A binder for this site on a bacterial IS200/IS605 family transposase faced a mixed chemical problem. The surface was made of loops, with aromatic and aliphatic side chains lying right beside acidic and basic ones, so covering the greasy parts also meant accommodating their charged neighbours. The structures and binding outcomes described here all came from computation, and none was measured.

The target sequence: MRKPYTQLFVHLVWATWDRLPLLDHALRPRVYRCIQAEAFKVGCEVGAIGGIEDHVHVLARCSPAVSVSNLVKQIKGSSSRMVQRELRPGEFFKWQGSYGAFSIAETNIQAVRRYIRRQEEHHRTGRLNATLERTVIDD

The starting design, an 84-residue minibinder: MSREERAEREFRRLIERLSAKDPEVRREAERFLAELRATRGLSPPEQERAARMATVAFLRGLPRGERDAVRKRIRRLRRALRAR

Folding the sequences together gives this model.
């Protein structure tokens, strides 16, 4: 079967457990690298990753064969294990149980990428995209 | 009984049960509660920041096997404190 042409983009967002500030500046690059590598293994290319000390945003382009729930399970699970077993053994680290996922039209990719890359600025100034920050149903 | 008082009572009851096997749990829990009480004079954003840091310290100070047992009560306690 010939490979289809697709432009399937998702924005993913999730927090640490109870939004505790577990992602310090030293930890974030290592966590982001793990997420990027694990996404690639399941058929997704990460176009942007960002966040602050209590949550992560990911913009990914995905193969049509990838389920969003499986992608999220893989990248959250692998990154949590890496932190707990390799980077910070003995320290409490846990993701929240839920996540937000949003399909992104190709024409909006650059705006979403900029939003992800400027997370500290957005959270410092309060200039937030409420939709892209949502990780639970009943907010 | 206030929502805050109920949440603290439930937290202390759990701590008493866990302390029977691990006395260090009581010491860490009392430190945590004292840190939370010390935030009362702060502005709401400062109080939330201090409470989050106290929570991290508490969870990291507990034996690994006790952390799961207390997490739900910590969340309830923090929510009750945010509601005043």
């Amino acid at each position: 079967m010939r490979k289809p042409y697709t432009q399937l983009f998702v924005h993913l967002v999730w927090a640490t457990w109870d939004r505790l500030p577990l992602l310090d500046h030293a930890l974030r690059p290592r966590v982001y690298r793990c997420i990027q590598a694990e996404a690639f293994k399941v058929g997704c290319e990460v176009g942007a990753i960002g966040g602050i000390e209590d949550h992560v945003h990911v913009l990914a382009r995905c193969s049509p064969a990838v389920s969003v729930s499986n992608l999220v399970k893989q990248i959250k699970g692998s990154s949590s294990r890496m932190v707990q077993r390799e980077l910070r053994p003995g320290e409490f680290f846990k993701w929240q149980g839920s996540y937000g996922a949003f399909s992104i039209a190709e024409t909006n990719i650059q705006a979403v990428r900029r939003y992800i890359r400027r997370q500290e600025e957005h959270h410092r100034t309060g200039r937030l995209n409420a939709t892209l920050e949502r990780t639970v149903i009943d907010d | 009984m206030s929502r805050e008082e109920r949440a603290e009572r439930e937290f202390r009851r759990l701590i008493e049960r866990l302390s029977a096997k691990d006395p260090e749990v009581r010491r860490e829990a009392e430190r945590f509660l004292a840190e939370l009480r010390a935030t009362r004079g702060l502005s709401p954003p400062e109080q939330e920041r201090a409470a989050r840091m106290a929570t991290v310290a508490f969870l990291r100070g507990l034996p690994r096997g006790e952390r799961d047992a207390v997490r739900k009560r910590i969340r309830r306690l923090r929510r009750a404190l945010r509601a005043r």

The binder met the target with helices 3 and 4. On helix 3, R52 formed a salt bridge with target D54, hydrogen bonded to the backbone of target R19 and rested against target P21. Binder T55 and V56 covered the target's L20, P21 and L22 between them, while binder L59 and R60 lay against target F92, with R60 also pairing with target E91. On helix 4, R67 hydrogen bonded to the backbone of target G90, R71 and R75 leaned on target W17, and R75 and R78 both paired with target D18. Each mutant was built on the best design so far, called the parent, and compared with it.

The first mutant tried R67M with R78A, and predicted binding dropped sharply. Methionine could not donate the side-chain hydrogen bond that R67 had given to target G90, and alanine could not replace the salt bridge from R78 to target D18. The mutant had no reliable placement on the target, and either loss could have been responsible.

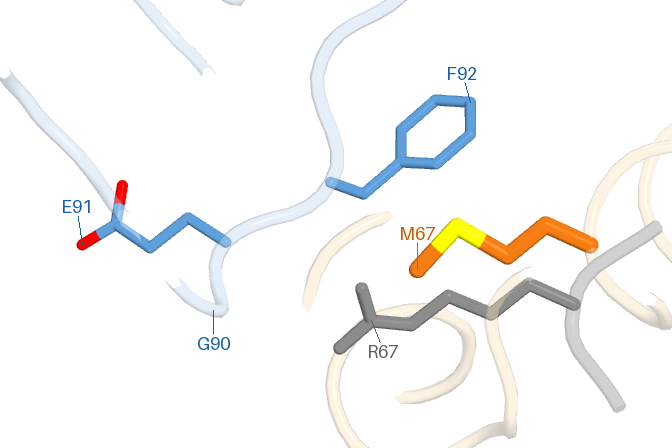
R67M overlaid on the parent's pose, with the old side chain in gray, the new one in orange, and target G90, E91 and F92 in blue. Each close-up shows one of several predicted models, with close polar atoms joined by dashes; some don't hold up in repeat predictions, and the text doesn't count them.

The computed affinity of the R71Q, R78K mutant came out far behind the parent's. R71 had stretched along target W17, F92 and K94, and R78 had paired with target D18. Glutamine removed a positive charge near K94 but offered less surface to the rings, while lysine kept its charge but lacked arginine's broad hydrogen-bonding head. Without a trustworthy bound structure, these remained possible explanations only.

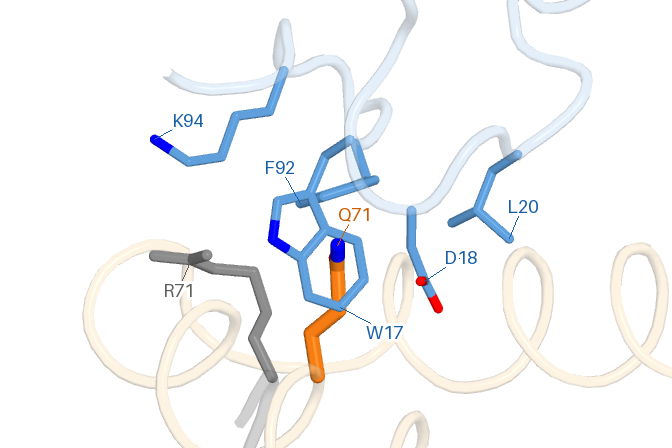
R71Q overlaid on the parent's pose, near target W17, F92 and K94.

Mutant R12L showed essentially no change in predicted affinity. Position 12 sat on binder helix 1, where neither arginine nor leucine made a lasting contact with the target. The mutation was not kept.

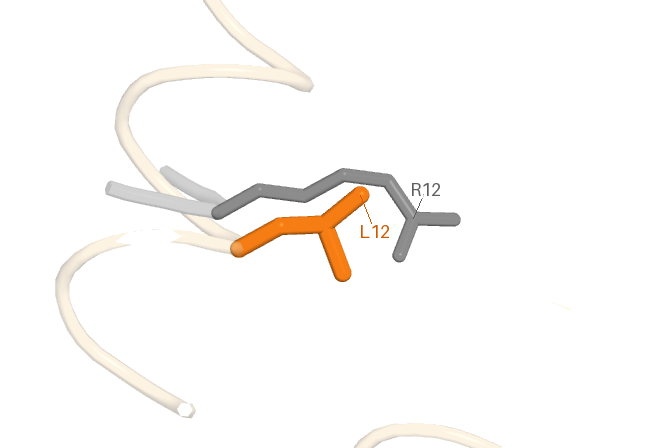
R12L on the binder, with no target residue near enough to show.

The binder with R52F and R75H was modelled as a much weaker hit than the parent. Phenylalanine could supply neither the salt bridge to target D54 nor the hydrogen bond to target R19. Histidine, shorter than arginine and mostly neutral, was probably a poor substitute beside target W17 and D18. No convincing complex emerged.

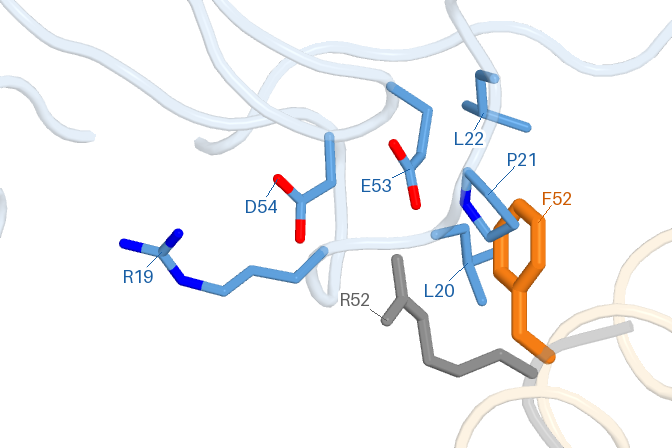
R52F overlaid on the parent's pose, near target R19, P21 and D54.

With R52W, R60H and R75L together, the predicted interaction was severely undermined. The three arginines had paired with target D54, E91 and D18, respectively. The replacements offered rings or hydrocarbon with little or no charge, which plausibly left those acids without partners, though the mutant's position was too uncertain to show it.

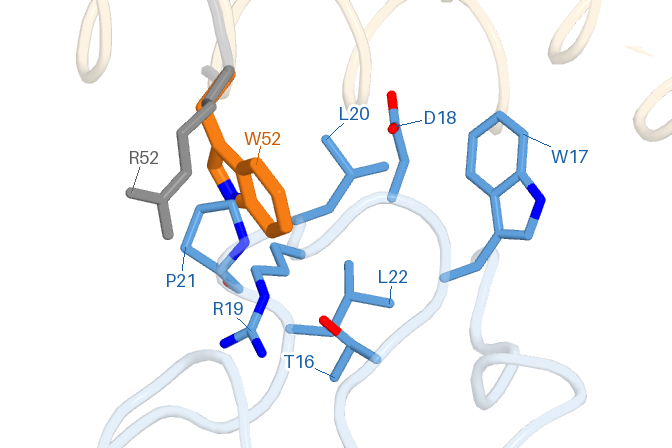
R52W overlaid on the parent's pose, beside the target loop from T16 to L22.

The computed effect of R52F, T55F and F58I on binding was strongly unfavorable. All lay on binder helix 3. Besides removing the polar contacts of R52, the set put a bulky ring where a small threonine had met target L20. F58 had no persistent target contact, so any effect there may have come through the binder's own packing. The bound arrangement could not be assigned with confidence.

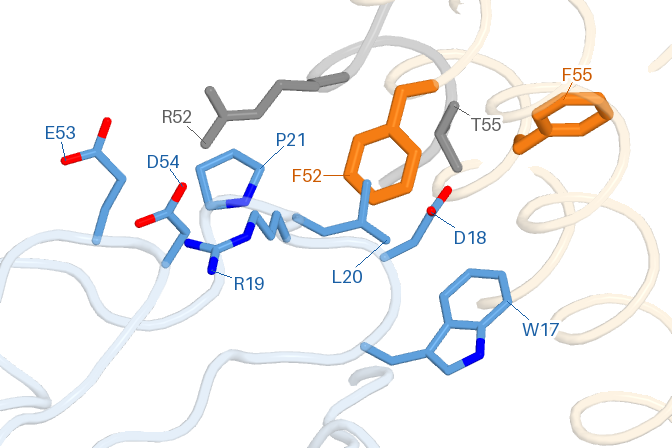
R52F and T55F overlaid on the parent's pose, near target R19, L20, P21 and D54.

R52F was then tried alone, and modelled binding fell steeply. This single mutation was enough to leave the binder without a dependable pose, so the earlier mutants containing it said little about their other mutations. A phenyl ring could in principle have covered target P21, which suggested that the more important loss was arginine's bonding to target D54 and the R19 backbone.

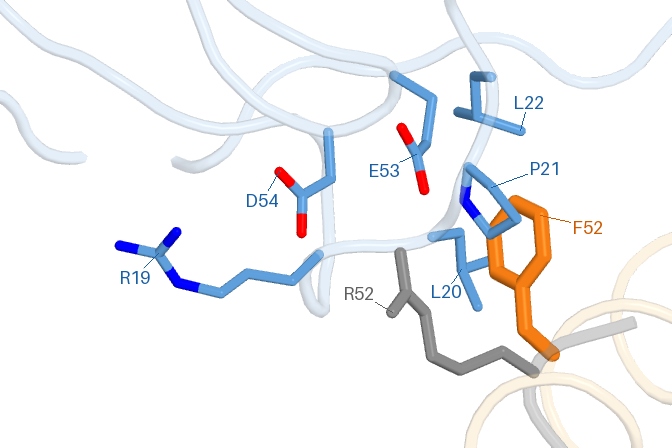
R52F alone, overlaid on the parent's pose among target R19, L20, P21 and D54.

The predicted affinity of the R64P, E66D mutant came out ahead of the parent's. Binder R64 had only grazed target G90, P64 made no stable contact, and neither acid at position 66 engaged the target. The contacts therefore did not explain the gain, although proline near the start of helix 4 may have helped fix the local backbone. This mutant replaced the starting design as the parent.

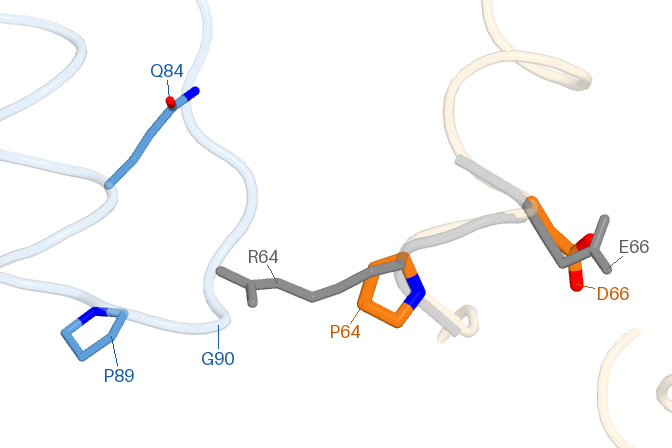
R64P and E66D with target Q84, P89 and G90.

The mutant combining L59F and R78N showed a loss in computed affinity. In the parent, L59 touched target W17 and F92. Phenylalanine kept both and added target L20, which binder R52 now reached as well. N78 still hydrogen bonded to target D18 but could not form a salt bridge. The bridges from binder R60 to target E91 and binder R75 to target D18 also disappeared, as did the contact of binder V56 with target L22. The extra packing apparently did not repay these losses.

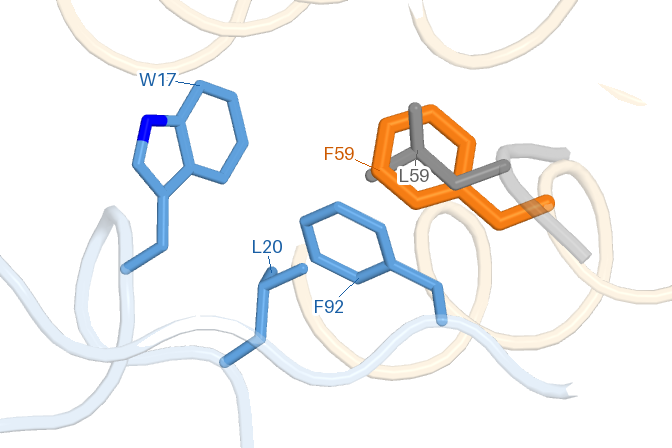
L59F with target W17, L20 and F92.

The binder carrying R52N, R71W and I74V was predicted to be a far weaker hit. Asparagine was polar, but too short and uncharged to imitate R52 at target D54. Tryptophan put a rigid ring where flexible R71 had fitted against target W17 and F92, and valine trimmed a residue that had only brushed W17. No reliable pose was obtained, and the effects could not be separated.

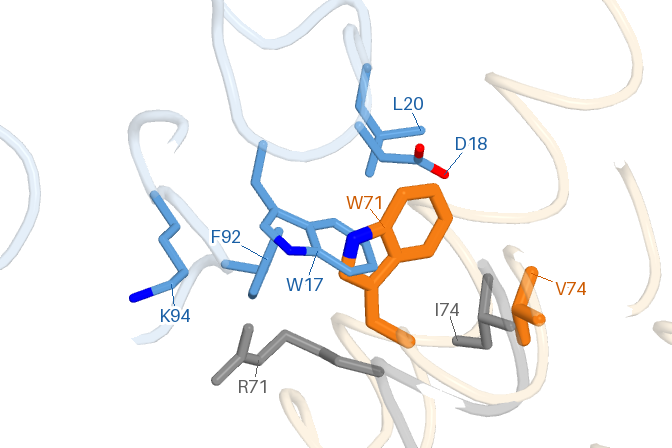
R71W and I74V overlaid on the parent's pose, near target W17, F92 and K94.

The combination of R12L, L42R and R52L greatly weakened the modelled interaction. Binder position 12 and loop position 42 had no sustained target contact before or after. L52 lay against target P21 and L22, without the bonds to R19 and D54, and the binder adopted a different pose. This fitted the idea that R52 helped set the binder's orientation through directional bonds that leucine could not make.

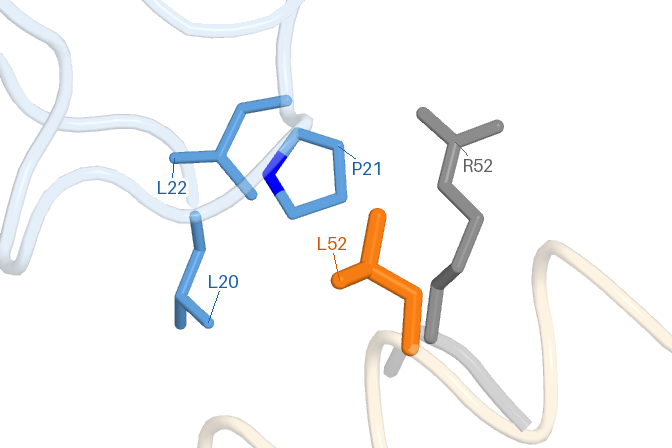
R52L with target L20, P21 and L22, the parent binder overlaid on the mutant's pose.

For R67F, the predicted effect on binding was favorable. Arginine had hydrogen bonded to the backbone of target G90 and touched F92, whereas phenylalanine gave up that bond and settled against target E91 and F92. Binder R52 gained contact with target L20, and P64 with target G90. Meanwhile, binder R71 lost contact with target F92, and R78 lost its hydrogen bond to the target D18 backbone. An aromatic ring probably suited this spot because it covered more nonpolar surface around F92. R67F was carried forward.

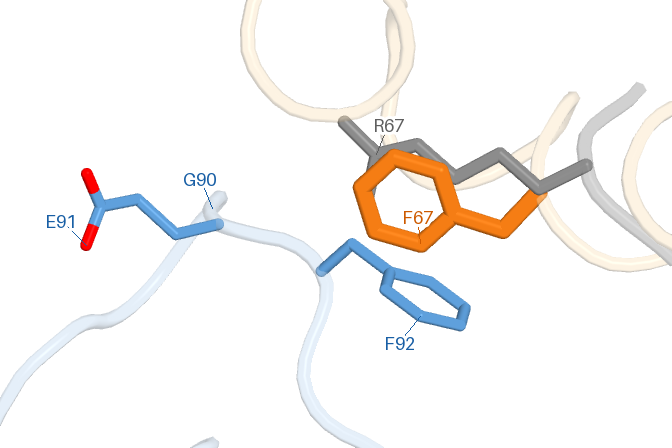
R67F with target G90, E91 and F92.

Next came P64V with R71V, and computed binding dropped a long way. V64 lost proline's contact with target G90. V71 touched target W17 and F92 and removed the like-charge pairing with K94, which looked attractive locally. Binder R52, I74 and R82 even gained contacts with target R19, W17 and D18, respectively. However, R52 left target P21, and both the R60 salt bridge and the F67 contact with target E91 were lost. A loosened hold on the target's G90 and E91 may have outweighed the gains.

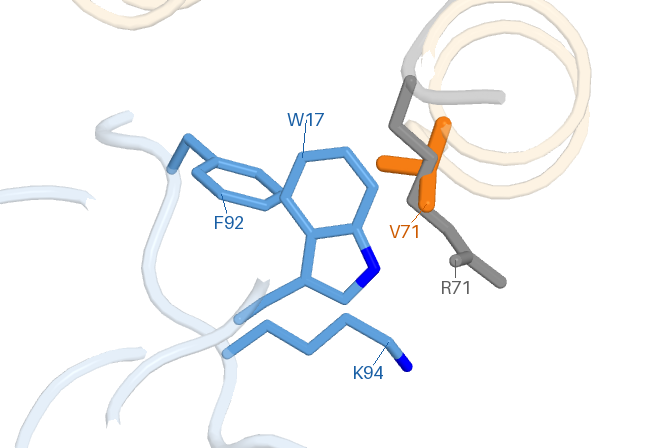
R71V with target W17, F92 and K94.

The modelled affinity of the E10R, P64Y, F67R mutant fell far short of the parent's. Binder E10 had made no regular target contact, but P64 and F67 had together covered target G90 through F92. Restoring arginine undid the earlier gain at position 67, and tyrosine removed proline's backbone constraint while adding bulk. The pose was too uncertain to apportion the damage.

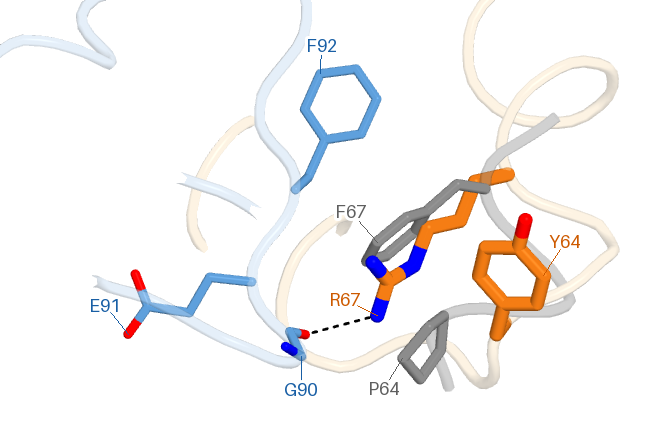
F67R and P64Y with target G90, E91 and F92.

The mutant with A51S, G65A and A69E showed a gain in predicted affinity. None of these positions, on binder helices 3 and 4, held a steady target contact before or after. New packing appeared elsewhere, between binder R52 and target R19, binder R71 and target F92, and binder R75 and target D18. The benefit was presumably indirect, perhaps because alanine favors a helix more than glycine does, but no mutation was tested separately. All three entered the parent.

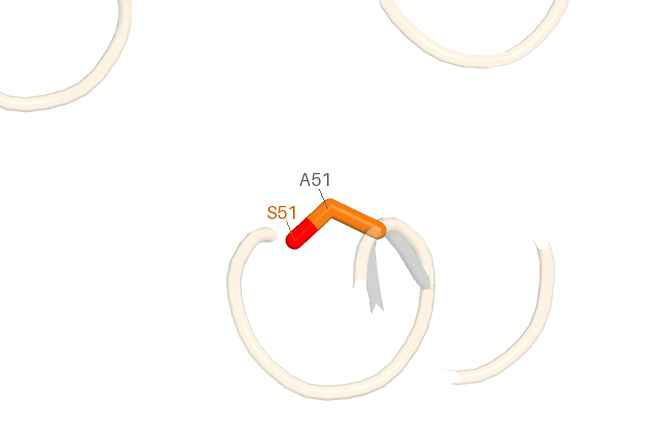
A51S on the binder, with no target residue within drawing range.

The binder with R75N was a much weaker hit in the prediction. R75 had lain against target W17 and D18, and its replacement left no well-defined complex. Asparagine probably lacked the reach to cover the tryptophan, and it brought no positive charge to the neighbourhood of the aspartate.

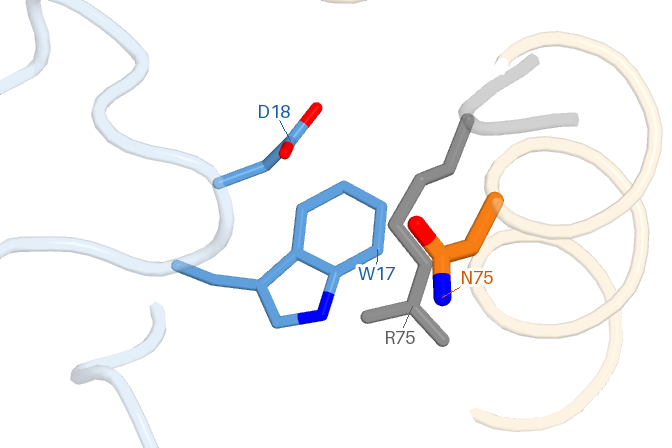
R75N overlaid on the parent's pose, beside target W17 and D18.

With R12L made on this parent, the computed interaction was essentially undisturbed. As before, neither side chain at this helix 1 position engaged the target, and the parent was retained.

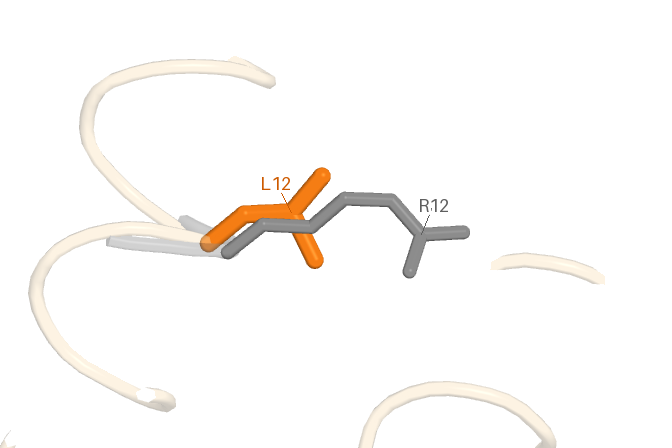
R12L on the binder, too far from the target for any of its residues to appear.

The best design overall thus carried A51S, R64P, G65A, E66D, R67F and A69E. It was predicted to bind far better than the starting design, and its interface was modelled with confidence.

Its sequence: MSREERAEREFRRLIERLSAKDPEVRREAERFLAELRATRGLSPPEQERASRMATVAFLRGLPPADFDEVRKRIRRLRRALRAR

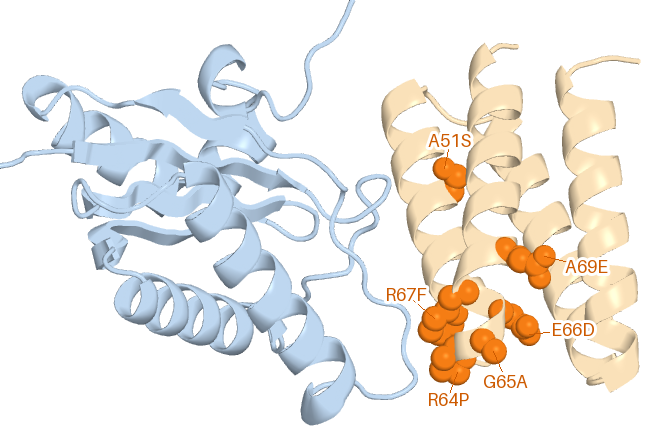
The final complex, with the target in pale blue, the binder in pale orange and the side chains changed from the start as orange spheres.

Taken together, the predictions favored a binder that combined hydrophobic packing with long, positively charged side chains. The clearest cases were arginine at binder position 52, bonding to target D54 and the R19 backbone, and arginine at 75, lying against target W17 and D18. A single substitution at either was very costly, and every mutant lacking R52 fared far worse, whether the replacement was aromatic, aliphatic or polar. Binder R60 at target E91, R71 at target W17 and F92, and R78 at target D18 also seemed worth keeping, although they were only ever changed alongside other residues.

For the nonpolar surface, the favored design used compact T55 and V56 against the target's L20 to L22 stretch, L59 against target F92, and phenylalanine at 67 against target E91 and F92. Proline at binder position 64, beside target G90, belonged to a favorable pair, and both mutants that replaced it did poorly. The predictions argued against trading the acid-facing arginines for shorter or greasier residues, and against assuming that an extra contact or the removal of a nearby like charge would improve the interface as a whole.